# Editing a minibinder against an archaeal tetratricopeptide repeat protein

A lone tryptophan sat in a loop at one end of the site, which was otherwise helical and mixed nonpolar side chains with charged ones. The target was an archaeal tetratricopeptide repeat protein, possibly a single domain of it, and the binder had 85 residues. Every structure and outcome here was computed, with no measured affinity behind it.

Target sequence: MEQENHPLDGDLELKAREARVYVIAGEGYLKERWYSQADSCFYNALLLQPDNLDANLGIGQIHLESRAYAKAAERFQKALDLNPEHTRAQKCYTLAMELNAESKDDHTSSIRRIYEADVSEKTVN

Starting binder: MKLKKKKLSKRELKIAEFVDERFDEELDIDVDDFDFDHSEKIAIKILLDVVDEFPDYDEDDLVEFALGLAFAWLEEFYEELEKKK

Predicted structure:
């Protein structure tokens, strides 16, 4: 009897919209390789929605590109916990785990190719 | 972003004017301690304002377009700050 459409529902909608804006901004910063700004945006999205899949993917990508492979794998695992069928998360998790196990070579081009292919399918630029 | 060279539609011009006015209001501060964290919060605030002002547009497209304008604004503002030093 106390389940009504009221200020709490509006507050949750506002938080969800703000988190979405942070994610889109973070993805824009990441495309430009402004990693600090991208990381800040994704982190703020997680403050609003701790289970935001796209924010976890963004942070994971930043970790991959900075060669923090264990941290990247942790983020991609969280994304997979939210959606096990997420193709990019699956590919990136596998790559992060392989790189973490080896931990010594230069895979910068492979990491970026996966990201740019995925972004191209979503945003035709 | 490559928005500076594109001819903008009438609707895109309205969004650009709105963004410009909001940046003028938010960045009309002569502050020596301005930093990237502050500029990010201003940019996010303006993106949220854009979504509220133009509710008939697709949110993803609107935010992406406005973000491109914000990048151009922040680059220009940062260059102005460096000139004062």
């Amino acid at each position: 009897m106390e389940q009504e459409n009221h200020p709490l529902d509006g507050d949750l909608e506002l938080k969800a919209r703000e988190a979405r804006v942070y994610v889109i901004a973070g993805e824009g910063y990441l495309k430009e390789r402004w990693y600090s700004q991208a990381d800040s945006c994704f982190y703020n999205a997680l403050l609003l929605q701790p289970d935001n899949l796209d924010a976890n993917l963004g942070i994971g990508q930043i970790h991959l590109e900075s060669r923090a492979y264990a941290k990247a794998a942790e983020r991609f695992q969280k994304a997979l916990d939210l959606n096990p069928e997420h193709t990019r998360a699956q590919k990136c998790y596998t790559l992060a785990m392989e790189l973490n196990a080896e931990s010594k070579d230069d895979h910068t081009s492979s990491i970026r190719r996966i990201y740019e292919a995925d972004v191209s399918e979503k945003t035709v630029n | 972003m490559k928005l500076k060279k594109k001819k903008l539609s009438k609707r895109e011009l309205k969004i650009a004017e709105f963004v410009d006015e909001r940046f003028d209001e938010e960045l009309d501060i002569d502050v020596d301690d301005f930093d990237f964290d502050h500029s990010e919060k201003i940019a996010i605030k303006i993106l949220l304002d854009v979504v509220d002002e133009f509710p008939d547009y697709d949110e993803d497209d609107l935010v992406e377009f406005a973000l491109g304008l914000a990048f151009a604004w922040l680059e220009e503002f940062y260059e102005e700050l460096e000139k004062k030093k």

In the starting model, helices 2 and 3 of the binder formed the interface. Binder I44, L47, L48 and V63 lay over target V21 and its neighbours, while binder L67 and F71 covered the stretch from target A25 to E32. Binder D52 and D60 formed salt bridges with target R17 and R20, and binder E40 hydrogen-bonded to target S40 and the backbone of C41.

A script chose the edits, all of them in the binder. Each design was built on, and compared with, the best one so far, called the template.

## Design 1: F36M, E40K, E59K

My guess from the prediction was that F36M, E40K and E59K together weakened binding. The variant could not be placed reliably on the target. In helix 2, F36 had only grazed target Q37, and in helix 3, E59 had grazed target R17 and R20. Lysine at 40 could not accept hydrogen bonds as glutamate had, and lysine at 59 would bring positive charge near the arginines. Either might have mattered, and the starting binder remained the template.

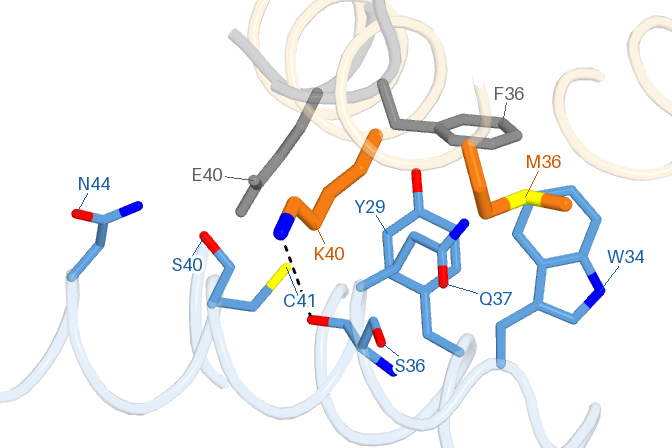
Binder edits E40K and F36M near target Y29, W34, Q37, S40 and C41, with old side chains in gray, new ones in orange and target residues in blue. In every panel, a dashed line is a polar contact in that particular model; the text goes by what most predictions agree on, which may be fewer bonds.

## Design 2: V51L

V51L seemed to enhance predicted affinity greatly. Valine at this helix 2 position had scarcely reached target R17, whereas leucine rested against it. Arginine has a nonpolar stem beneath its charged tip, and the longer leucine probably covered that stem while leaving the tip to binder D52. Binder E40 also gained contact with target Y29. This design became the template.

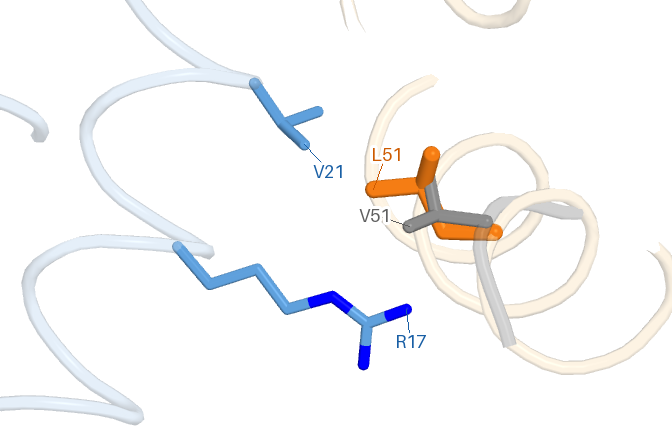
Binder edit V51L beside target R17 and V21.

## Design 3: V63L

For the V63L variant, the predicted affinity declined. Valine in helix 3 had lain against target I24, and leucine kept that contact while also reaching target V21. The added nonpolar contact looked favorable and did not explain the decline. The template kept its valine.

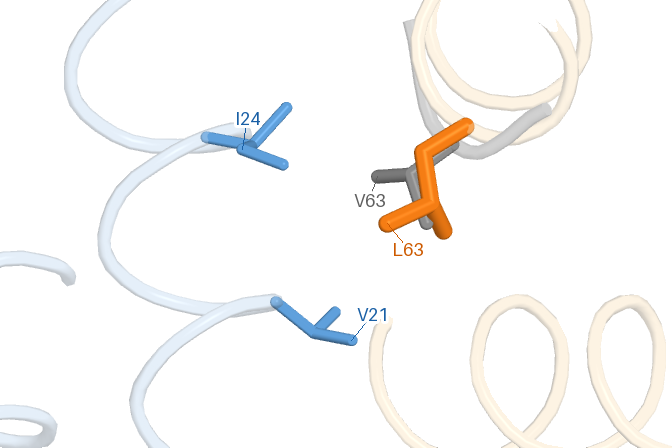
Binder edit V63L beside target V21 and I24.

## Design 4: L67V

The L67V variant, modelled in complex with the target, was seemingly a weaker binder. Valine touched target I24 and A25 from helix 3, just as leucine had, but binder E40 lost its contact with target Q37. The shorter side chain may have altered how the binder sat in this template, though the local contacts gave no clear cause. The edit was dropped.

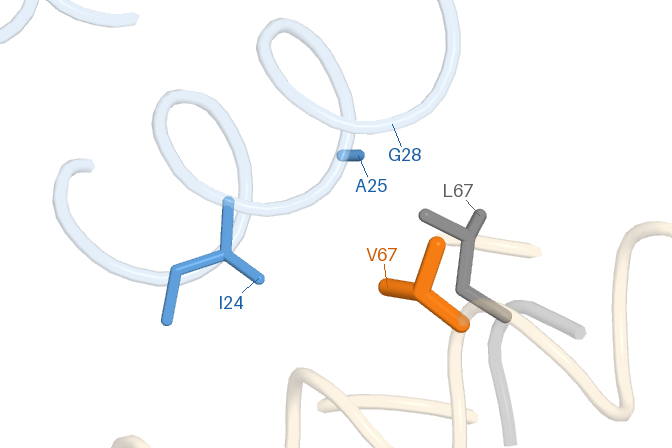
Binder edit L67V facing target I24, A25 and G28.

## Design 5: S39A, L51Y, E59A

Going by the model, my guess was that S39A, L51Y and E59A weakened binding severely. No dependable pose emerged. S39 in helix 2 had only brushed target Y29, and E59 had brushed target R17, so L51 was the only one of the three with a firm contact to lose. A rigid tyrosine ring may have fitted poorly against R17, but its effect was not isolated. None of the edits was kept.

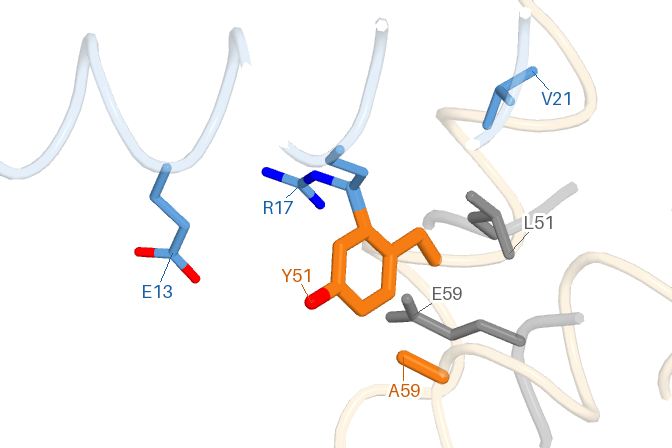
Binder edits L51Y and E59A near target E13, R17 and V21.

## Design 6: I44Y, L47F

I44Y with L47F seemed to diminish predicted affinity sharply. Both original residues had pressed on target V21 from helix 2, with I44 also meeting target Y22. With aromatic rings in their place, the binder had no trustworthy pose. I inferred that the pair was too bulky for this closely covered patch, and the template stood.

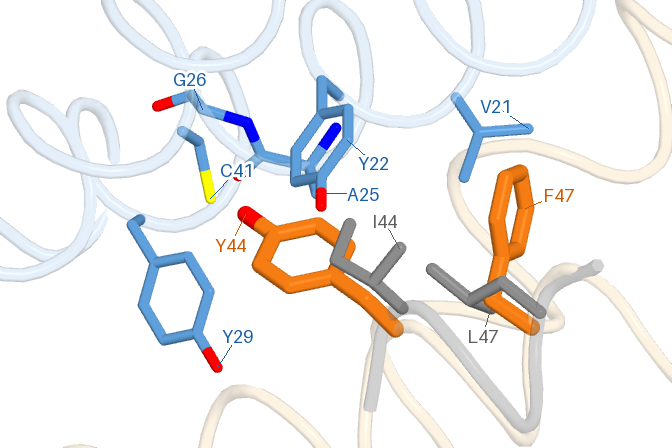
Binder edits I44Y and L47F, laid onto the earlier design's pose, near target V21, Y22, A25 and Y29.

## Design 7: D60G

For the D60G variant, the computed affinity declined steeply. Aspartate in helix 3 had formed a salt bridge with target R20 and leaned on target I24. Glycine had no side chain for either job, and the complex could no longer be modelled with confidence. Losing the charge pair was a likely cause, perhaps compounded by glycine's tendency to loosen helices. D60 stayed.

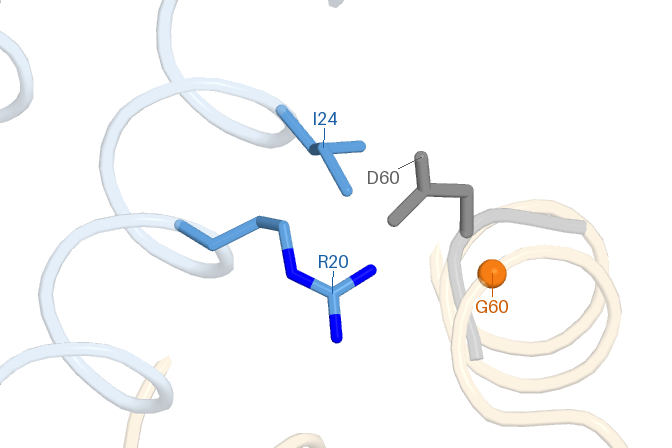
Binder edit D60G beside target R20 and I24.

## Design 8: E40T, L48M, V63I

Modelled with the target, the E40T, L48M and V63I variant was seemingly a weaker binder. Glutamate at 40 had lain among target Y29, Q37, S40 and C41, hydrogen-bonding to S40. The shorter threonine only skimmed this patch, although binder D37 picked up a hydrogen bond to target S40. M48 added target R17 to its contacts with E18 and V21, and I63 added target V21. These gains may not have offset the retreat at position 40, but the edits could not be separated. The template was unchanged.

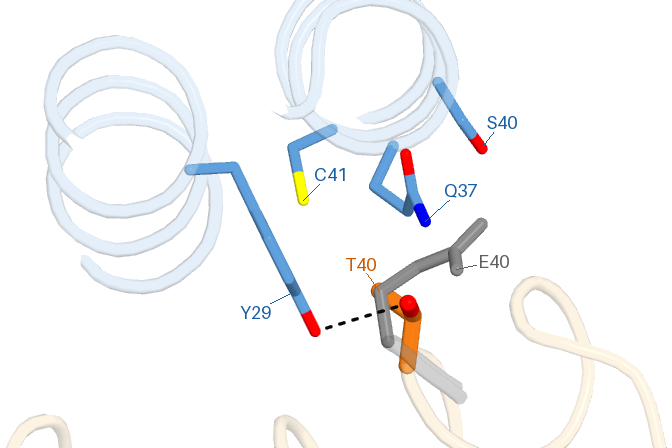
Binder edit E40T near target Y29, Q37, S40 and C41.

## Design 9: S39A, L47F, E59Q

My guess from the computation was that S39A, L47F and E59Q weakened binding a great deal. The model offered no convincing placement. S39 and E59 had been marginal to the interface, while L47 had sat directly on target V21. Crowding by phenylalanine would fit both this result and design 6, though L47F was never tried alone. All three edits were discarded.

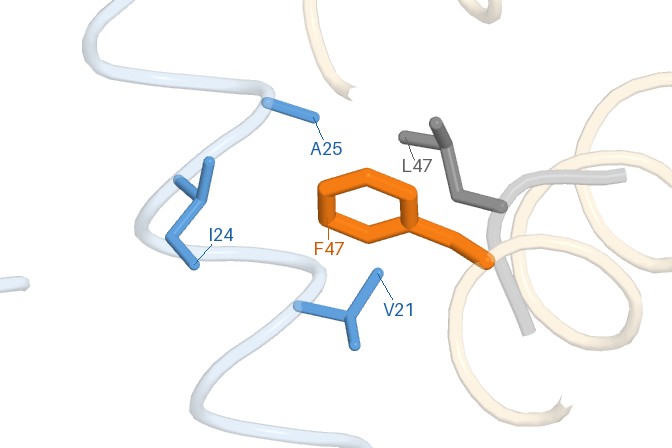
Binder edit L47F near target V21, I24 and A25.

## Design 10: D37E, L51V

D37E with L51V seemed to diminish modelled affinity drastically. Binder D37, in helix 2, had made a backbone hydrogen bond with target Q37, and L51 had covered target R17. The variant had no reliable pose. Restoring valine undid the large predicted gain of design 2 and probably accounted for much of the loss. The starting binder had found a pose with valine, however, so D37E may have contributed too. The template was retained.

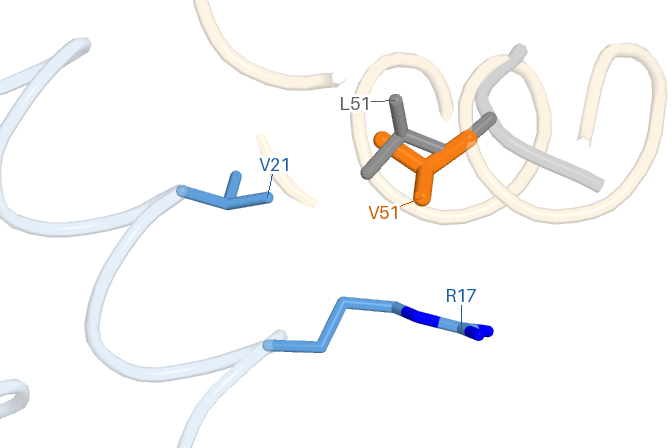
Binder edit L51V beside target R17 and V21.

## Design 11: L48M

For the L48M variant, the predicted affinity fell a long way. Methionine in helix 2 kept leucine's contacts with target E18 and V21 and added R17. Farther off, binder E40 lost target Y29 and Q37, and binder F71 lost target E32. The longer, more flexible side chain may have shifted the binder at the expense of the opposite end of the site. The fall was larger than in design 8, which also carried L48M, suggesting that the accompanying edits mattered. Leucine stayed.

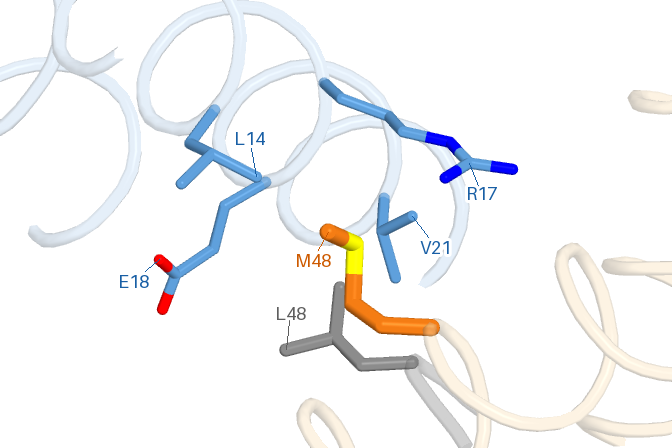
Binder edit L48M near target L14, R17, E18 and V21.

## Design 12: E64R, Y78L

The E64R and Y78L variant, modelled on the target, was seemingly a stronger binder. Both positions lay in helix 3. Glutamate at 64 had hardly touched target I24, whereas arginine lay against it, despite coming close to the like charge of target R20. Neither tyrosine nor leucine at 78 held a steady target contact. Binder F36 gained a backbone hydrogen bond with target Q37, and binder V63 reached target V21. Better cover of I24 was a plausible reason, but neither edit was isolated. Both went into the template.

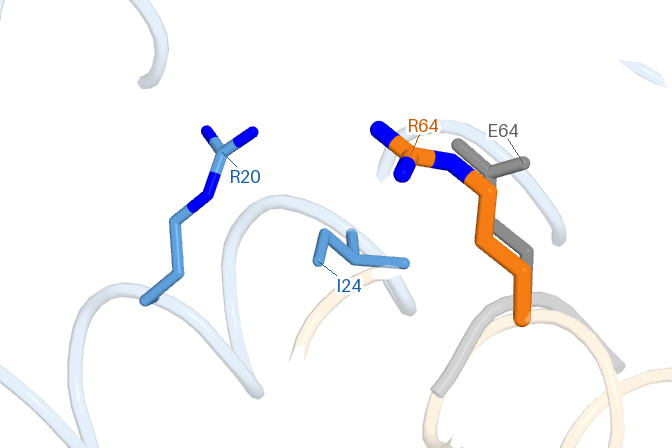
Binder edit E64R beside target R20 and I24.

## Design 13: S39M, D60Y, L74Y

My guess, on the prediction, was that S39M, D60Y and L74Y weakened binding substantially. Tyrosine at 60 still touched target I24 but gave up the salt bridge with R20. M39 lost serine's faint contacts with target Y29 and Q37, and Y74 in helix 3 only grazed target W34, as leucine had. Binder F36 and E40 also lost interactions with target Q37, and binder V63 slipped off V21. Together with D60G, this suggested that the negative charge at 60 mattered, though other edits clouded the comparison. The template did not change.

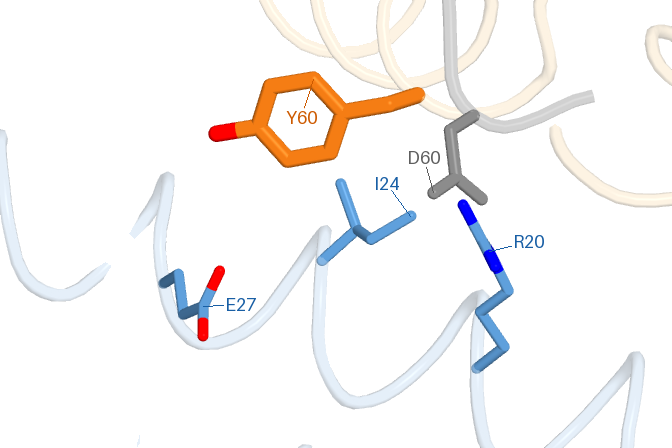
Binder edit D60Y near target R20, I24 and E27.

## Design 14: E40Q

E40Q seemed to diminish predicted affinity by a wide margin. Glutamine kept the hydrogen bond to target S40 and the contact with C41, and added a hydrogen bond to target N44, but it left Y29 and Q37. Binder L48 gained target R17, while binder F36 lost its backbone bond with target Q37 and binder F71 lost target E32. The two side chains are nearly the same size, so the carboxylate itself probably helped seat this end of the binder, even without a salt bridge. E40 was kept.

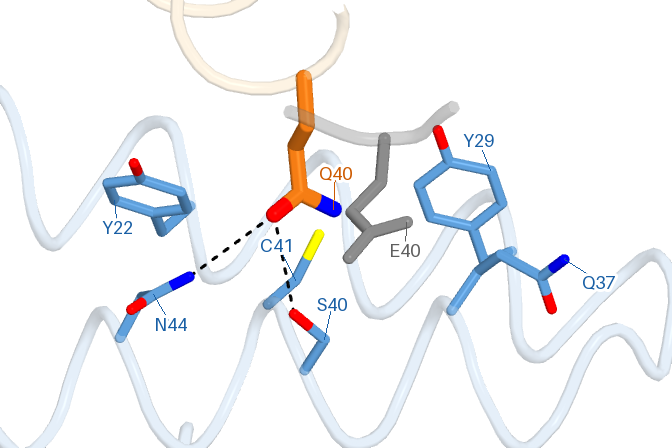
Binder edit E40Q among target Y29, Q37, S40, C41 and N44.

## Design 15: A43L, V63L, L67V

For the A43L, V63L and L67V variant, the computed affinity improved. Alanine in helix 2 had barely reached target Y29, and leucine now lay against it. L63 kept valine's contacts with target V21 and I24, while position 67 moved from target A25 to I24. Binder R64 gained a salt bridge with target E27, and binder L78 met target W34. Binder F36 lost its backbone bond with target Q37, and binder E40 packed less closely against target S40.

V63L and L67V had each fared worse alone on an earlier template. Here the larger and smaller side chains, a helical turn apart, may have complemented each other, or A43L may have outweighed them. All three were carried forward.

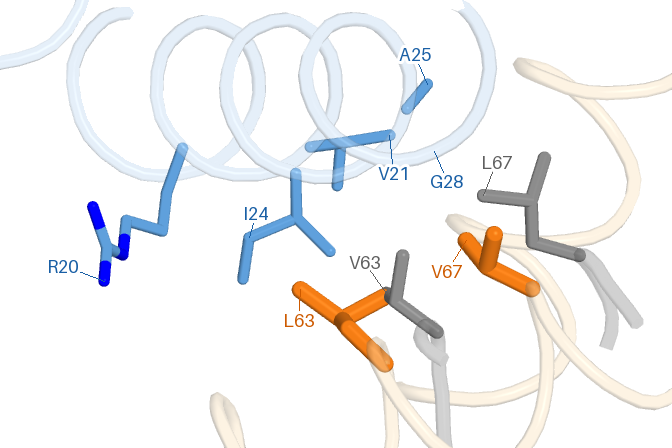
Binder edits V63L and L67V near target V21, I24, A25 and G28.

## Design 16: F36V, D52T

The F36V and D52T variant, modelled in the complex, was seemingly no different as a binder. Phenylalanine at 36 had rested on target W34, and valine touched target Q37 instead. Threonine at 52, in helix 2, lost the salt bridge with target R17, and binder F71 lost W34. The contacts did not explain why these losses cost so little. With no gain, the template stayed as it was.

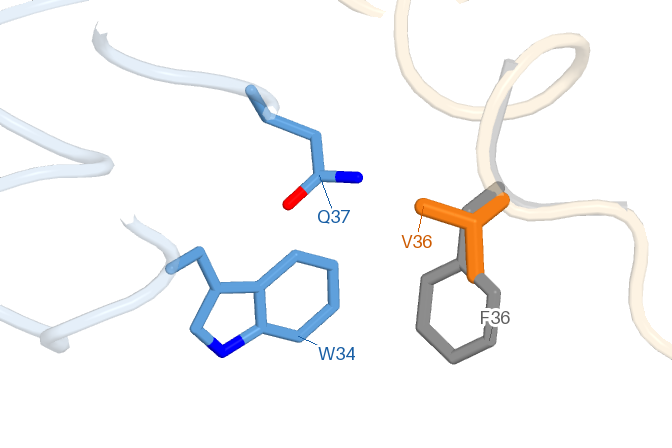
Binder edit F36V near target W34 and Q37.

## The final design

Design 15 was the best overall, carrying A43L, V51L, V63L, E64R, L67V and Y78L. It was predicted to bind far better than the starting binder, with a confidently modelled interface.

Final binder: MKLKKKKLSKRELKIAEFVDERFDEELDIDVDDFDFDHSEKILIKILLDVLDEFPDYDEDDLLRFAVGLAFAWLEEFLEELEKKK

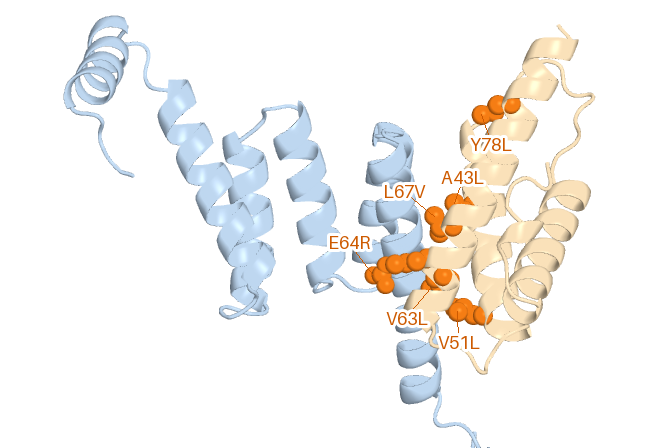
The whole final complex, with the target in pale blue, the binder in pale orange and the side chains that differ from the start as orange spheres.

## What this target wants from a binder

The predictions favored medium-sized aliphatic side chains over the nonpolar centre, with binder I44, L47 and L48 on target V21, and L63 and V67 around target I24. Leucine at binder 51, against target R17, gave the clearest single gain. At the other end, the best model placed binder L43 on target Y29, F71 across target G28, Y29, E32 and W34, and F36 and L78 against W34, though none of these was tested alone.

Among charged positions, the predictions favored aspartate at binder 60, paired with target R20, and glutamate at binder 40, beside target Y29, S40 and C41. Arginine at binder 64 could both cover target I24 and pair with E27. The salt bridge from binder D52 to target R17 appeared dispensable, at least alongside F36V.

The predictions argued against replacing D60 or E40, against methionine at 48 and, less certainly, against aromatic rings at 44, 47 or 51. They also disfavored V63L or L67V alone, since these came out ahead only together, with A43L, on a later template.